Designing an antibody Fv against an ATP-cone protein

The target is an ATP-cone domain-containing protein from Bacillota, and the sequence used may be just one domain of it. The site is a largely helical surface with an adjoining loop.

Target sequence: MNDLTKILFDYFKDNDIDPNKVANIIEDAKINVLDEMFGEEGEWVLKKLGSVESFDKEKIFHSIAQTSDSSGAKMNASDVNIIVEDVLKKMKSIKRNVYPTTEIRGYVEEALKEEGYGKVLEAYKNI

Starting Fv: VH: EVQLVESGGGLVQPGGSLRLSCAASGFTISRFDMHWVRQAPGKGLEWVAVIHPRRGTIAYADSVKGRFTISADTSKNTAYLQMNSLRAEDTAVYYCAREPTAKYDEDEYWGQGTLVTVSS VL: DIQMTQSPSSLSASVGDRVTITCRASQDILKFLAWYQQKPGKAPKLLIYSADSLQSGVPSRFSGSGSGTDFTLTISSLQPEDFATYYCQQGYKDPYTFGQGTKVEIK

In silico complex, binder last:
């Protein structure tokens, strides 16, 4: 058992943590540690495979634009920018600057729903 | 019925000012990107400016930045283009246009245009 | 600024001809490209939006294609009412620039 694994095991044992909650607690800890390491130098994305990259709002713009086009409810660039700005506002409302990809996708889905892009929302959920 | 009616064009001396109006009916301008596009005699189309009144987003062509100001009065359902420090090359027919959006209305509308002539 | 370059600047064609007009963007604009038709003394009329979507009320002989930087407007069988000037416009990023236009004339 490596040093970190032992520390985590002792913490969970000493605090009587339900084993079924351990994965979420470790995920939250991972995000918060990365935020302490990177977060004061901009916004960052935590990818599914564990890499951390700079947040790039153009990637969100392109993802929504392509999804909108394929959905048949084709948004113009101004409409897409409104969603991107709504996502940026949701990101700014929390106290950290490191975001899992799944969290950012959640903000996009919320923004599409709030702005009334139901067809685009349903297409977005499938990617 | 959706309509856009431009007004305020005319003859003006170089260095002068003019304010164009784009009166809208049949829809609420606050929900749409409203554009000004101009066309000099015998020339092509040139995009000039855009406003989205609700979002407050504004952009200008480089050729008019610092001289032209786009605005909207949503209570009068009217967009405006304030043109200052006018030059001979600003001579054109000025159109206003409503950009379509998937959210509200996918139809595009243009006004008939208003002529601005800048001449000594 | 994104420069839009149309080819050709003008062409002569006969009724029934297939006409192709191209538009090239100086950078990737995805599919945010519109095609307009303009007749003398009239406001422009939207034909194609989002590169390949036909505007309501536009005849099916008009079609658009392309993505990224290279776009094409095609008139499959030219009609007398199609003699006009055609413009592309990018709608990706301000300033929302037009191409210089392509005049389609009677042969």
């Amino acid at each position: 058992m490596n040093d970190l694994t032992k520390i985590l095991f002792d913490y969970f044992k000493d605090n009587d943590i339900d084993p079924n909650k351990v994965a979420n607690i470790i995920e939250d800890a991972k995000i918060n540690v990365l935020d302490e390491m990177f977060g004061e130098e901009g916004e960052w994305v935590l990818k599914k495979l564990g890499s951390v990259e700079s947040f790039d709002k153009e990637k969100i713009f392109h993802s929504i634009a392509q999804t909108s086009d394929s959905s048949g409810a084709k948004m113009n660039a101004s409409d897409v920018n409104i969603i991107v700005e709504d996502v940026l506002k949701k990101m700014k409302s929390i106290k950290r600057n490191v975001y899992p990809t799944t969290e950012i996708r959640g903000y996009v889905e919320e923004a599409l729903k709030e702005e009334g892009y139901g067809k685009v929302l349903e297409a977005y959920k499938n990617i | 019925e959706v309509q856009l009616v431009e007004s305020g064009g005319g003859l003006v001396q170089p260095g002068g000012s003019l304010r164009l109006s784009c009166a809208a009916s049949g829809f609420t301008i606050s929900r749409f990107d409203m554009h000004w596009v101009r066309q000099a005699p015998g020339k092509g189309l040139e995009w000039v400016a855009v406003i989205h009144p609700r979002r407050g987003t504004i952009a200008y062509a480089d050729s008019v930045k610092g001289r032209f100001t786009i605005s909207a009065d949503t209570s009068k359902n009217t967009a405006y283009l304030q043109m200052n420090s006018l030059r001979a090359e600003d001579t054109a027919v000025y159109y206003c246009a409503r950009e379509p959006t998937a959210k509200y209305d996918e139809d595009e509308y243009w006004g008939q245009g208003t002529l601005v002539t800048v001449s000594s | 600024d994104i420069q839009m370059t149309q080819s050709p600047s003008s062409l002569s064609a006969s009724v029934g001809d297939r006409v192709t007009i191209t538009c090239r963007a100086s950078q990737d604009i995805l599919k945010f490209l519109a095609w307009y038709q303009q007749k003398p003394g009239k406001a422009p009329k939207l034909l194609i939006y989002s590169a390949d979507s036909l505007q309501s009320g536009v005849p099916s002989r008009f079609s658009g294609s392309g993505s990224g930087t290279d776009f094409t407007l095609t008139i499959s069988s030219l009609q007398p009412e199609d003699f006009a000037t055609y413009y592309c416009q990018q709608g990706y990023k301000d300033p929302y620039t037009f191409g210089q236009g392509t005049k389609v004339e009677i042969k």

Numbering runs sequentially along each chain, without an antibody scheme. Binder residues are marked heavy or light. All structures and binding changes here are computed, and none is measured at the bench.

At the start, the light chain faces the target's Glu58, Phe61, His62, Ala65 and Asp69, along with the loop around Lys74. The heavy chain meets the target's Asn76, Ser78, Asp79, Ile82, Glu115 and Tyr117. Each variant is made from, and compared with, the current lead, initially the starting Fv.

1. In silico, the heavy Lys103Val variant's affinity falls far below the starting design's. This CDR-H3 lysine forms a salt bridge with the target's Glu115, hydrogen-bonds to its backbone and lies against Tyr117. The variant cannot be placed reliably, but a short, nonpolar valine presumably lacks both the reach and the charge for that job.

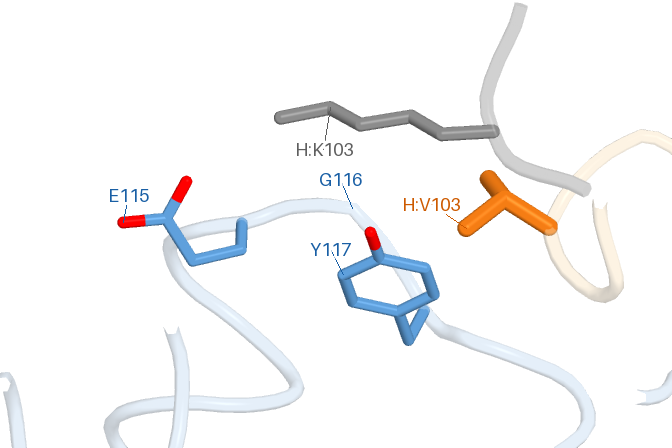
Heavy Lys103Val near the target's Glu115 and Tyr117, with the old side chain gray, the new one orange and target residues blue. The close-ups each come from a single predicted structure, whose polar contacts are dashed; the text counts only contacts that most of the models share.

2. Light Ser53Pro presumably makes the Fv a poorer binder than the current lead. The CDR-L2 serine hydrogen-bonds to the target's Lys74. Proline has no hydroxyl and restricts the backbone, either of which might matter, though the modelled complex is too uncertain to say.

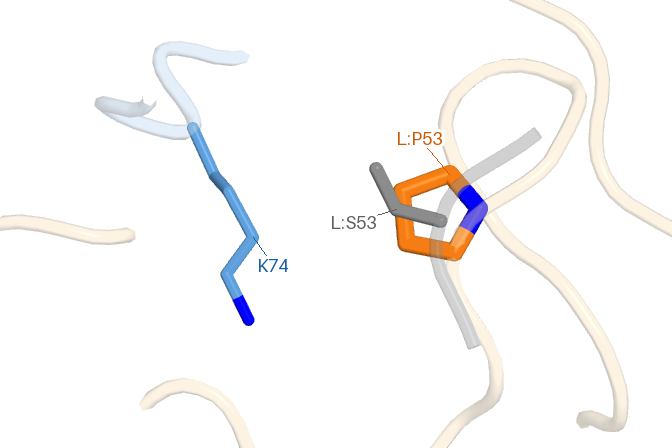
Light Ser53Pro beside the target's Lys74.

3. With light Lys31Tyr, predicted binding improves greatly. The CDR-L1 lysine pairs with the target's Asp69 but sits close to the like charge of Lys74. Tyrosine rests against Ala65, Asp69 and Lys74 and hydrogen-bonds to Ser68 and the Met75 backbone. Light Ser50 gains a backbone hydrogen bond to Lys74, while light Ser53 loses its bond to Lys74 and light Tyr92 its bond to Glu58. Better packing and relief of repulsion probably outweigh these losses and that of the salt bridge. This variant becomes the lead.

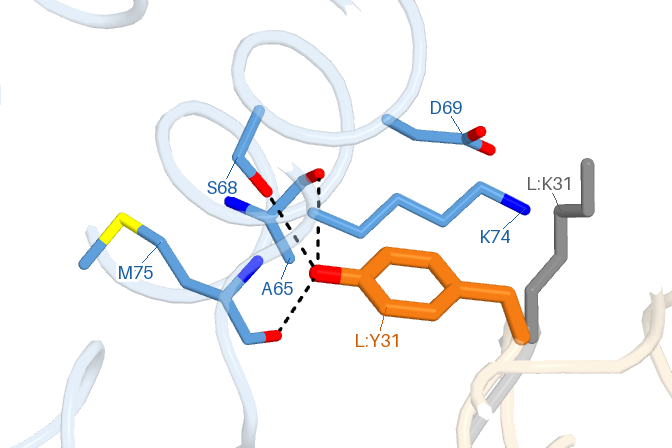
Light Lys31Tyr among the target's Ala65, Ser68, Asp69, Lys74 and Met75.

4. Carrying light Ser53Asp, the Fv is predicted to bind better than the current lead. The serine now only grazes the target's Lys74, whereas aspartate forms a salt bridge with it. That charge pairing is the likely gain, even though heavy Lys103 slips away from Tyr117. The substitution joins light Tyr31 in the lead.

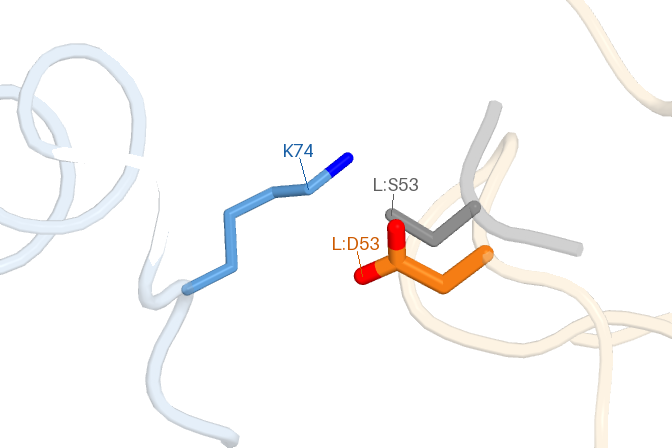
Light Ser53Asp beside the target's Lys74.

5. Light Phe32Thr sharply weakens predicted binding. This CDR-L1 ring nestles against the target's Phe61, Ala65, Asn76 and Ala77. No dependable pose emerges for the variant, but threonine is probably too small and polar to cover that mostly nonpolar patch.

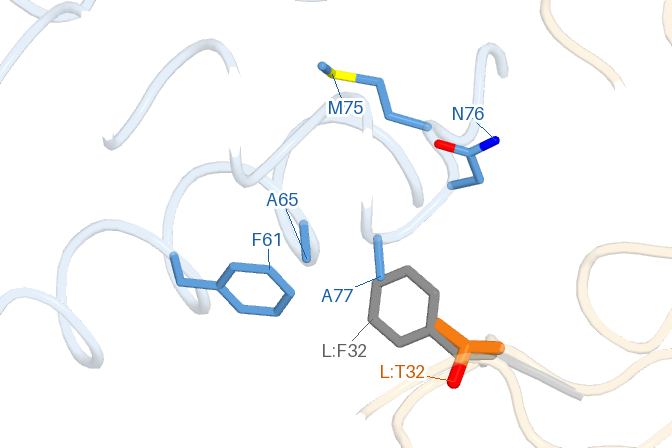
Light Phe32Thr laid onto the earlier design's pose, near the target's Phe61, Ala65, Asn76 and Ala77.

6. With heavy Pro100Lys applied, binding is presumably maintained. Both residues hydrogen-bond to the target's Asn76 through the CDR-H3 backbone, which may explain why the side chain matters little. Heavy Arg55 picks up a salt bridge to Glu115 and heavy Lys103 returns to Tyr117, without evident benefit. The lead is unchanged.

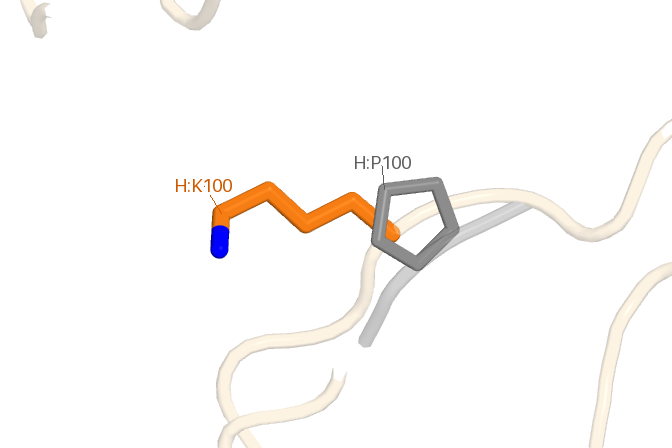
Heavy Pro100Lys, with no target residue close enough to be drawn.

7. In silico, the light Phe32Ile variant's affinity drops steeply relative to the current lead. Isoleucine only brushes the target's Phe61 and Ala77 and gives up Ala65 and Asn76. Light Lys93 also loses its salt bridge to Glu58. Hydrophobicity alone seems insufficient without the ring's broad face.

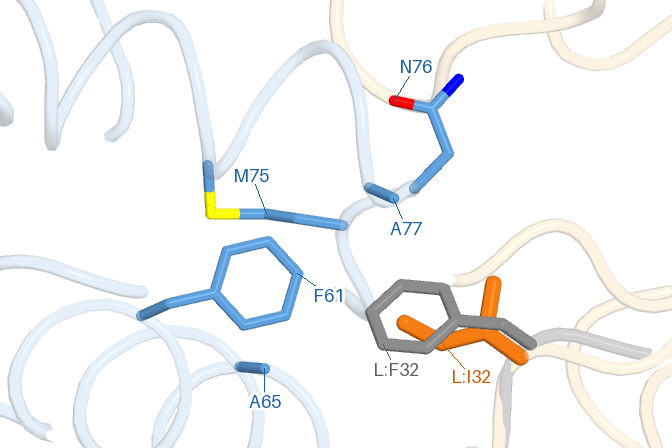
Light Phe32Ile facing the target's Phe61, Ala65, Asn76 and Ala77.

8. Light Leu30Asn + light Asp53Ile presumably makes the Fv far inferior to the current lead. Leucine sits against the target's His62, while asparagine hardly reaches His62 or Ala65. Isoleucine touches Lys74 but cannot form the salt bridge. Light Tyr31 also loses its packing with Met75, although heavy Lys103 regains Tyr117. Either substitution could be costly, and their shares cannot be separated.

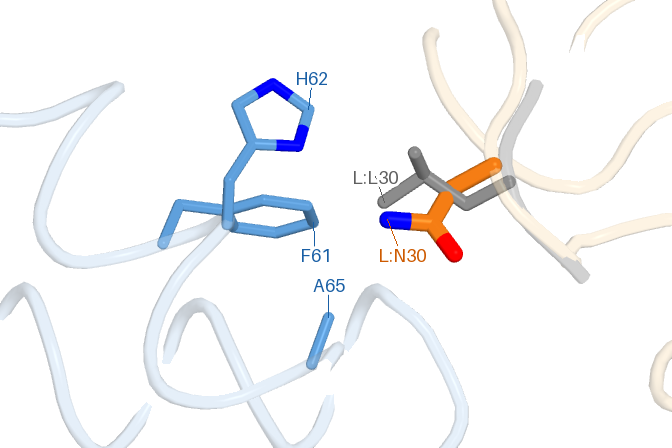
Light Leu30Asn near the target's Phe61, His62 and Ala65.

9. With light Tyr31Trp, predicted binding weakens. Tryptophan still lies against the target's Ala65, Asp69 and Lys74 and adds Gln66, but it leaves Met75 and makes neither of tyrosine's hydrogen bonds. A new salt bridge from heavy Arg55 to Glu115 does not compensate. The tyrosine hydroxyl probably supplies something that aromatic bulk cannot.

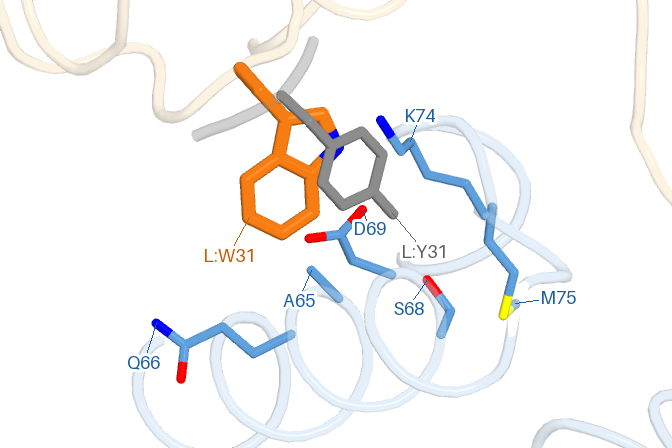
Light Tyr31Trp among the target's Ala65, Gln66, Ser68, Asp69, Lys74 and Met75.

10. Carrying heavy Lys103Ser, the Fv is expected to bind worse than the current lead. Serine hydrogen-bonds to the target's Tyr117 but gives up the packing and salt bridge with Glu115. Taken with the valine variant, this suggests that a long, positive side chain suits the position, and that a small polar one substitutes only partly.

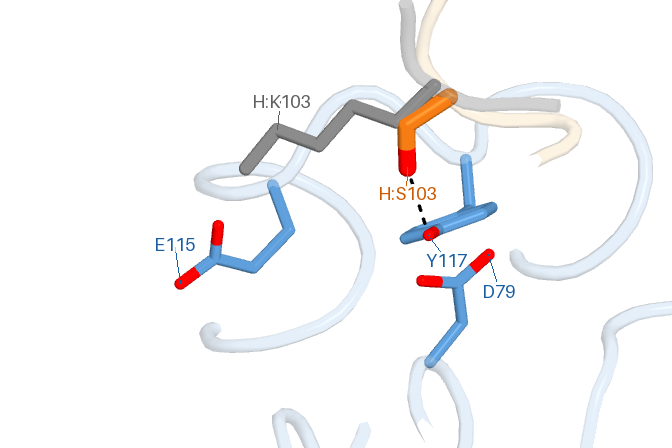
Heavy Lys103Ser near the target's Asp79, Glu115 and Tyr117.

11. Light Tyr31Lys greatly weakens modelled binding. Restoring the original lysine recovers the salt bridge to the target's Asp69, but also the likely repulsion from Lys74. Tyrosine's packing and hydrogen bonds disappear, as does the backbone bond from light Ser50 to Lys74. Heavy Glu99 and Ala102 gain contact with the target's Asn76 and Ala73, respectively, while heavy Asp33 comes near the like charge of Asp79. The result mirrors variant 3.

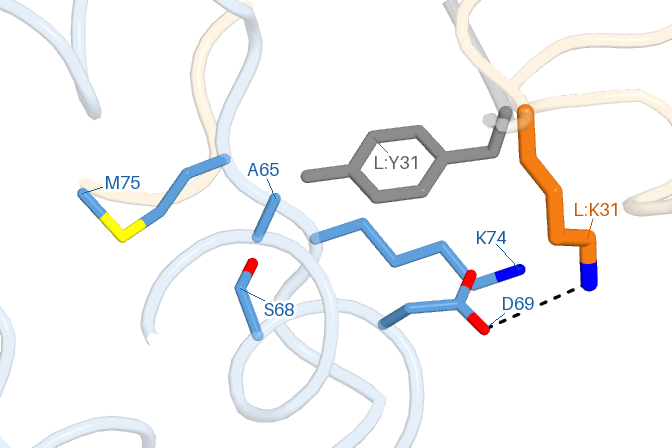
Light Tyr31Lys among the target's Ala65, Ser68, Asp69, Lys74 and Met75.

12. With heavy Arg55Ser applied, binding presumably stays about the same. The CDR-H2 arginine lies along the target's Ile82 and Glu85, and serine makes no lasting contact. Heavy Arg54 moves onto Ile82 and heavy Lys103 onto Tyr117, which may offset the loss. The lead keeps its arginine.

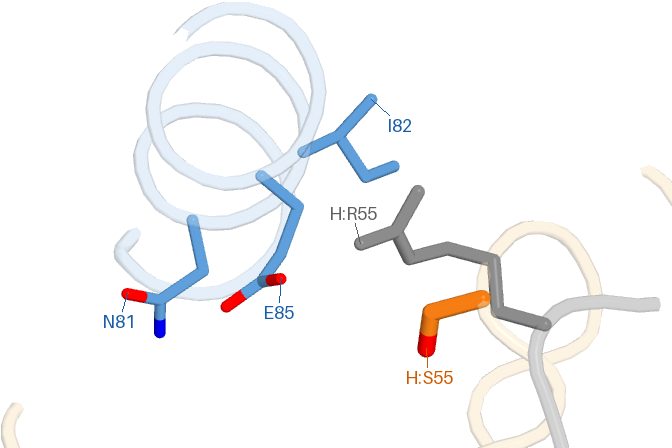
Heavy Arg55Ser near the target's Asn81, Ile82 and Glu85.

13. In silico, the light Phe32Ile + light Asp53Ile variant's affinity declines severely against the current lead. The pair removes both the ring against the target's Phe61 and a salt bridge to Lys74, and the complex cannot be modelled with confidence. Phe32Ile alone already causes a large predicted loss, so this says little about position 53.

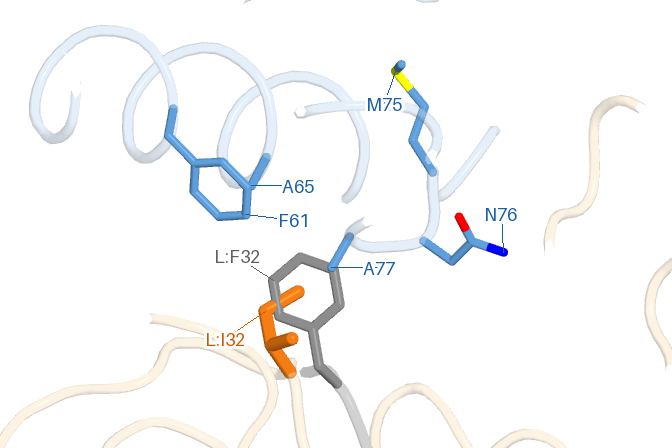
Light Phe32Ile near the target's Phe61, Ala65, Asn76 and Ala77.

14. Light Tyr92Ile presumably leaves the Fv inferior to the current lead. Isoleucine keeps this CDR-L3 position's contact with the target's Phe61 but cannot hydrogen-bond to His62, and neighbouring light Lys93 loses its salt bridge to Glu58. Those polar contacts probably account for the difference.

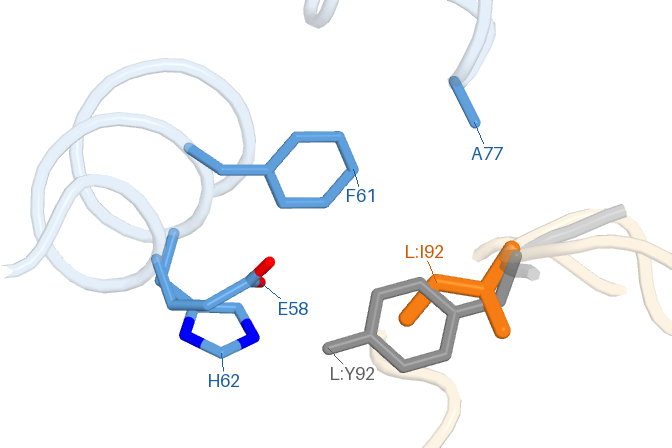
Light Tyr92Ile near the target's Glu58, Phe61 and His62.

15. With light Phe32Leu, predicted binding weakens. Leucine holds on to the target's Phe61 and Asn76 but not Ala65 or Ala77. Light Leu30 gains contact with Gln66, while light Tyr31 loses packing with Met75 and light Lys93 its bridge to Glu58. The penalty is milder than with threonine or isoleucine, perhaps because leucine branches farther from the backbone and fills more of the ring's space.

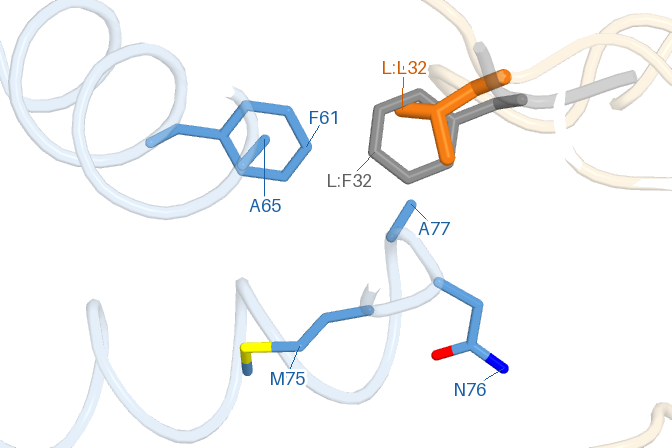
Light Phe32Leu facing the target's Phe61, Ala65, Asn76 and Ala77.

16. Carrying light Tyr31Glu, the Fv is predicted to bind far worse than the current lead. Its placement is unreliable, but glutamate gives up the ring and would bring a negative charge toward the target's Asp69. With both Asp69 and Lys74 nearby, either charge may meet repulsion here, consistent with the lysine result.

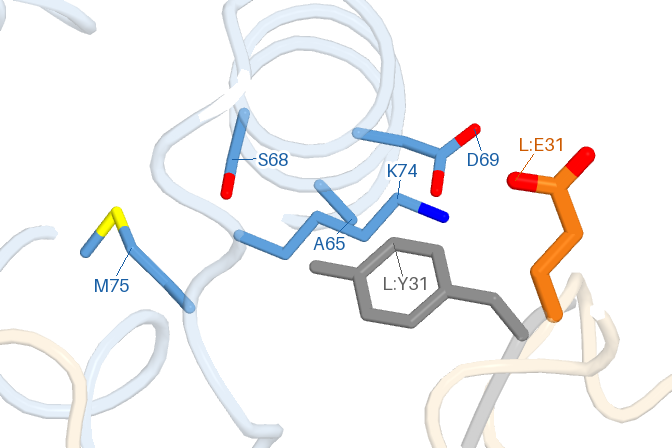
Light Tyr31Glu among the target's Ala65, Ser68, Asp69, Lys74 and Met75.

17. Heavy His52Arg + heavy Pro100Tyr strengthens predicted binding. The direct contacts do not explain it: arginine, like the CDR-H2 histidine, only skims the target's Ser78, and tyrosine keeps the same backbone hydrogen bond to Asn76. The gains appear nearby, where heavy Arg54 forms a salt bridge with Asp79 and leans on Ile82, and heavy Arg55 reaches Ser78. CDR-H2 may be settling into a better position, but neither substitution can be credited alone. Both enter the lead.

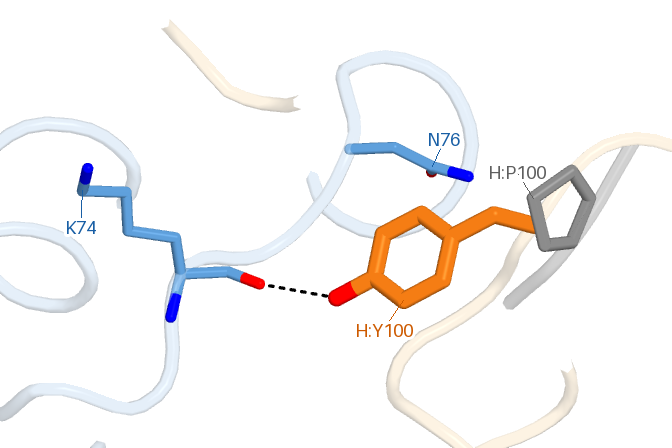
Heavy Pro100Tyr near the target's Lys74 and Asn76.

The best design overall is variant 17, carrying light Lys31Tyr + light Ser53Asp + heavy His52Arg + heavy Pro100Tyr. Its interface is modelled with confidence, and it is predicted to bind far better than the starting Fv.

Final Fv: VH: EVQLVESGGGLVQPGGSLRLSCAASGFTISRFDMHWVRQAPGKGLEWVAVIRPRRGTIAYADSVKGRFTISADTSKNTAYLQMNSLRAEDTAVYYCAREYTAKYDEDEYWGQGTLVTVSS VL: DIQMTQSPSSLSASVGDRVTITCRASQDILYFLAWYQQKPGKAPKLLIYSADDLQSGVPSRFSGSGSGTDFTLTISSLQPEDFATYYCQQGYKDPYTFGQGTKVEIK

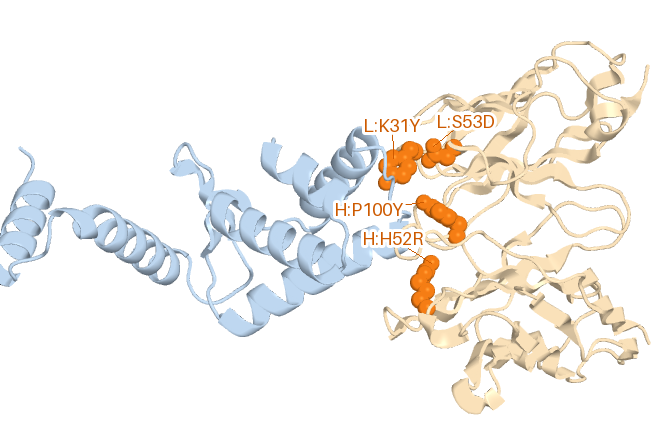
The final complex, with the target pale blue, the binder pale orange and side chains that differ from the start as orange spheres.

Against this target, the predictions favor an aromatic core in the light chain. Light 31 does best as tyrosine, a neutral ring that fits between the target's Asp69 and Lys74 and hydrogen-bonds to Ser68 and the Met75 backbone. Light 32 favors phenylalanine across Phe61, Ala65, Asn76 and Ala77, and light 92 a tyrosine that touches Phe61 and bonds to His62.

Around that core, they favor complementary charges: aspartate at light 53 for the target's Lys74, and lysine at heavy 103 for Glu115. Heavy 100 binds through its backbone and appears tolerant, as does heavy 55, while heavy Arg52 and Tyr100 are supported only as a pair. The changes to avoid are a charge or tryptophan at light 31, smaller nonaromatic side chains at light 32 or 92, proline at light 53, and short side chains at heavy 103.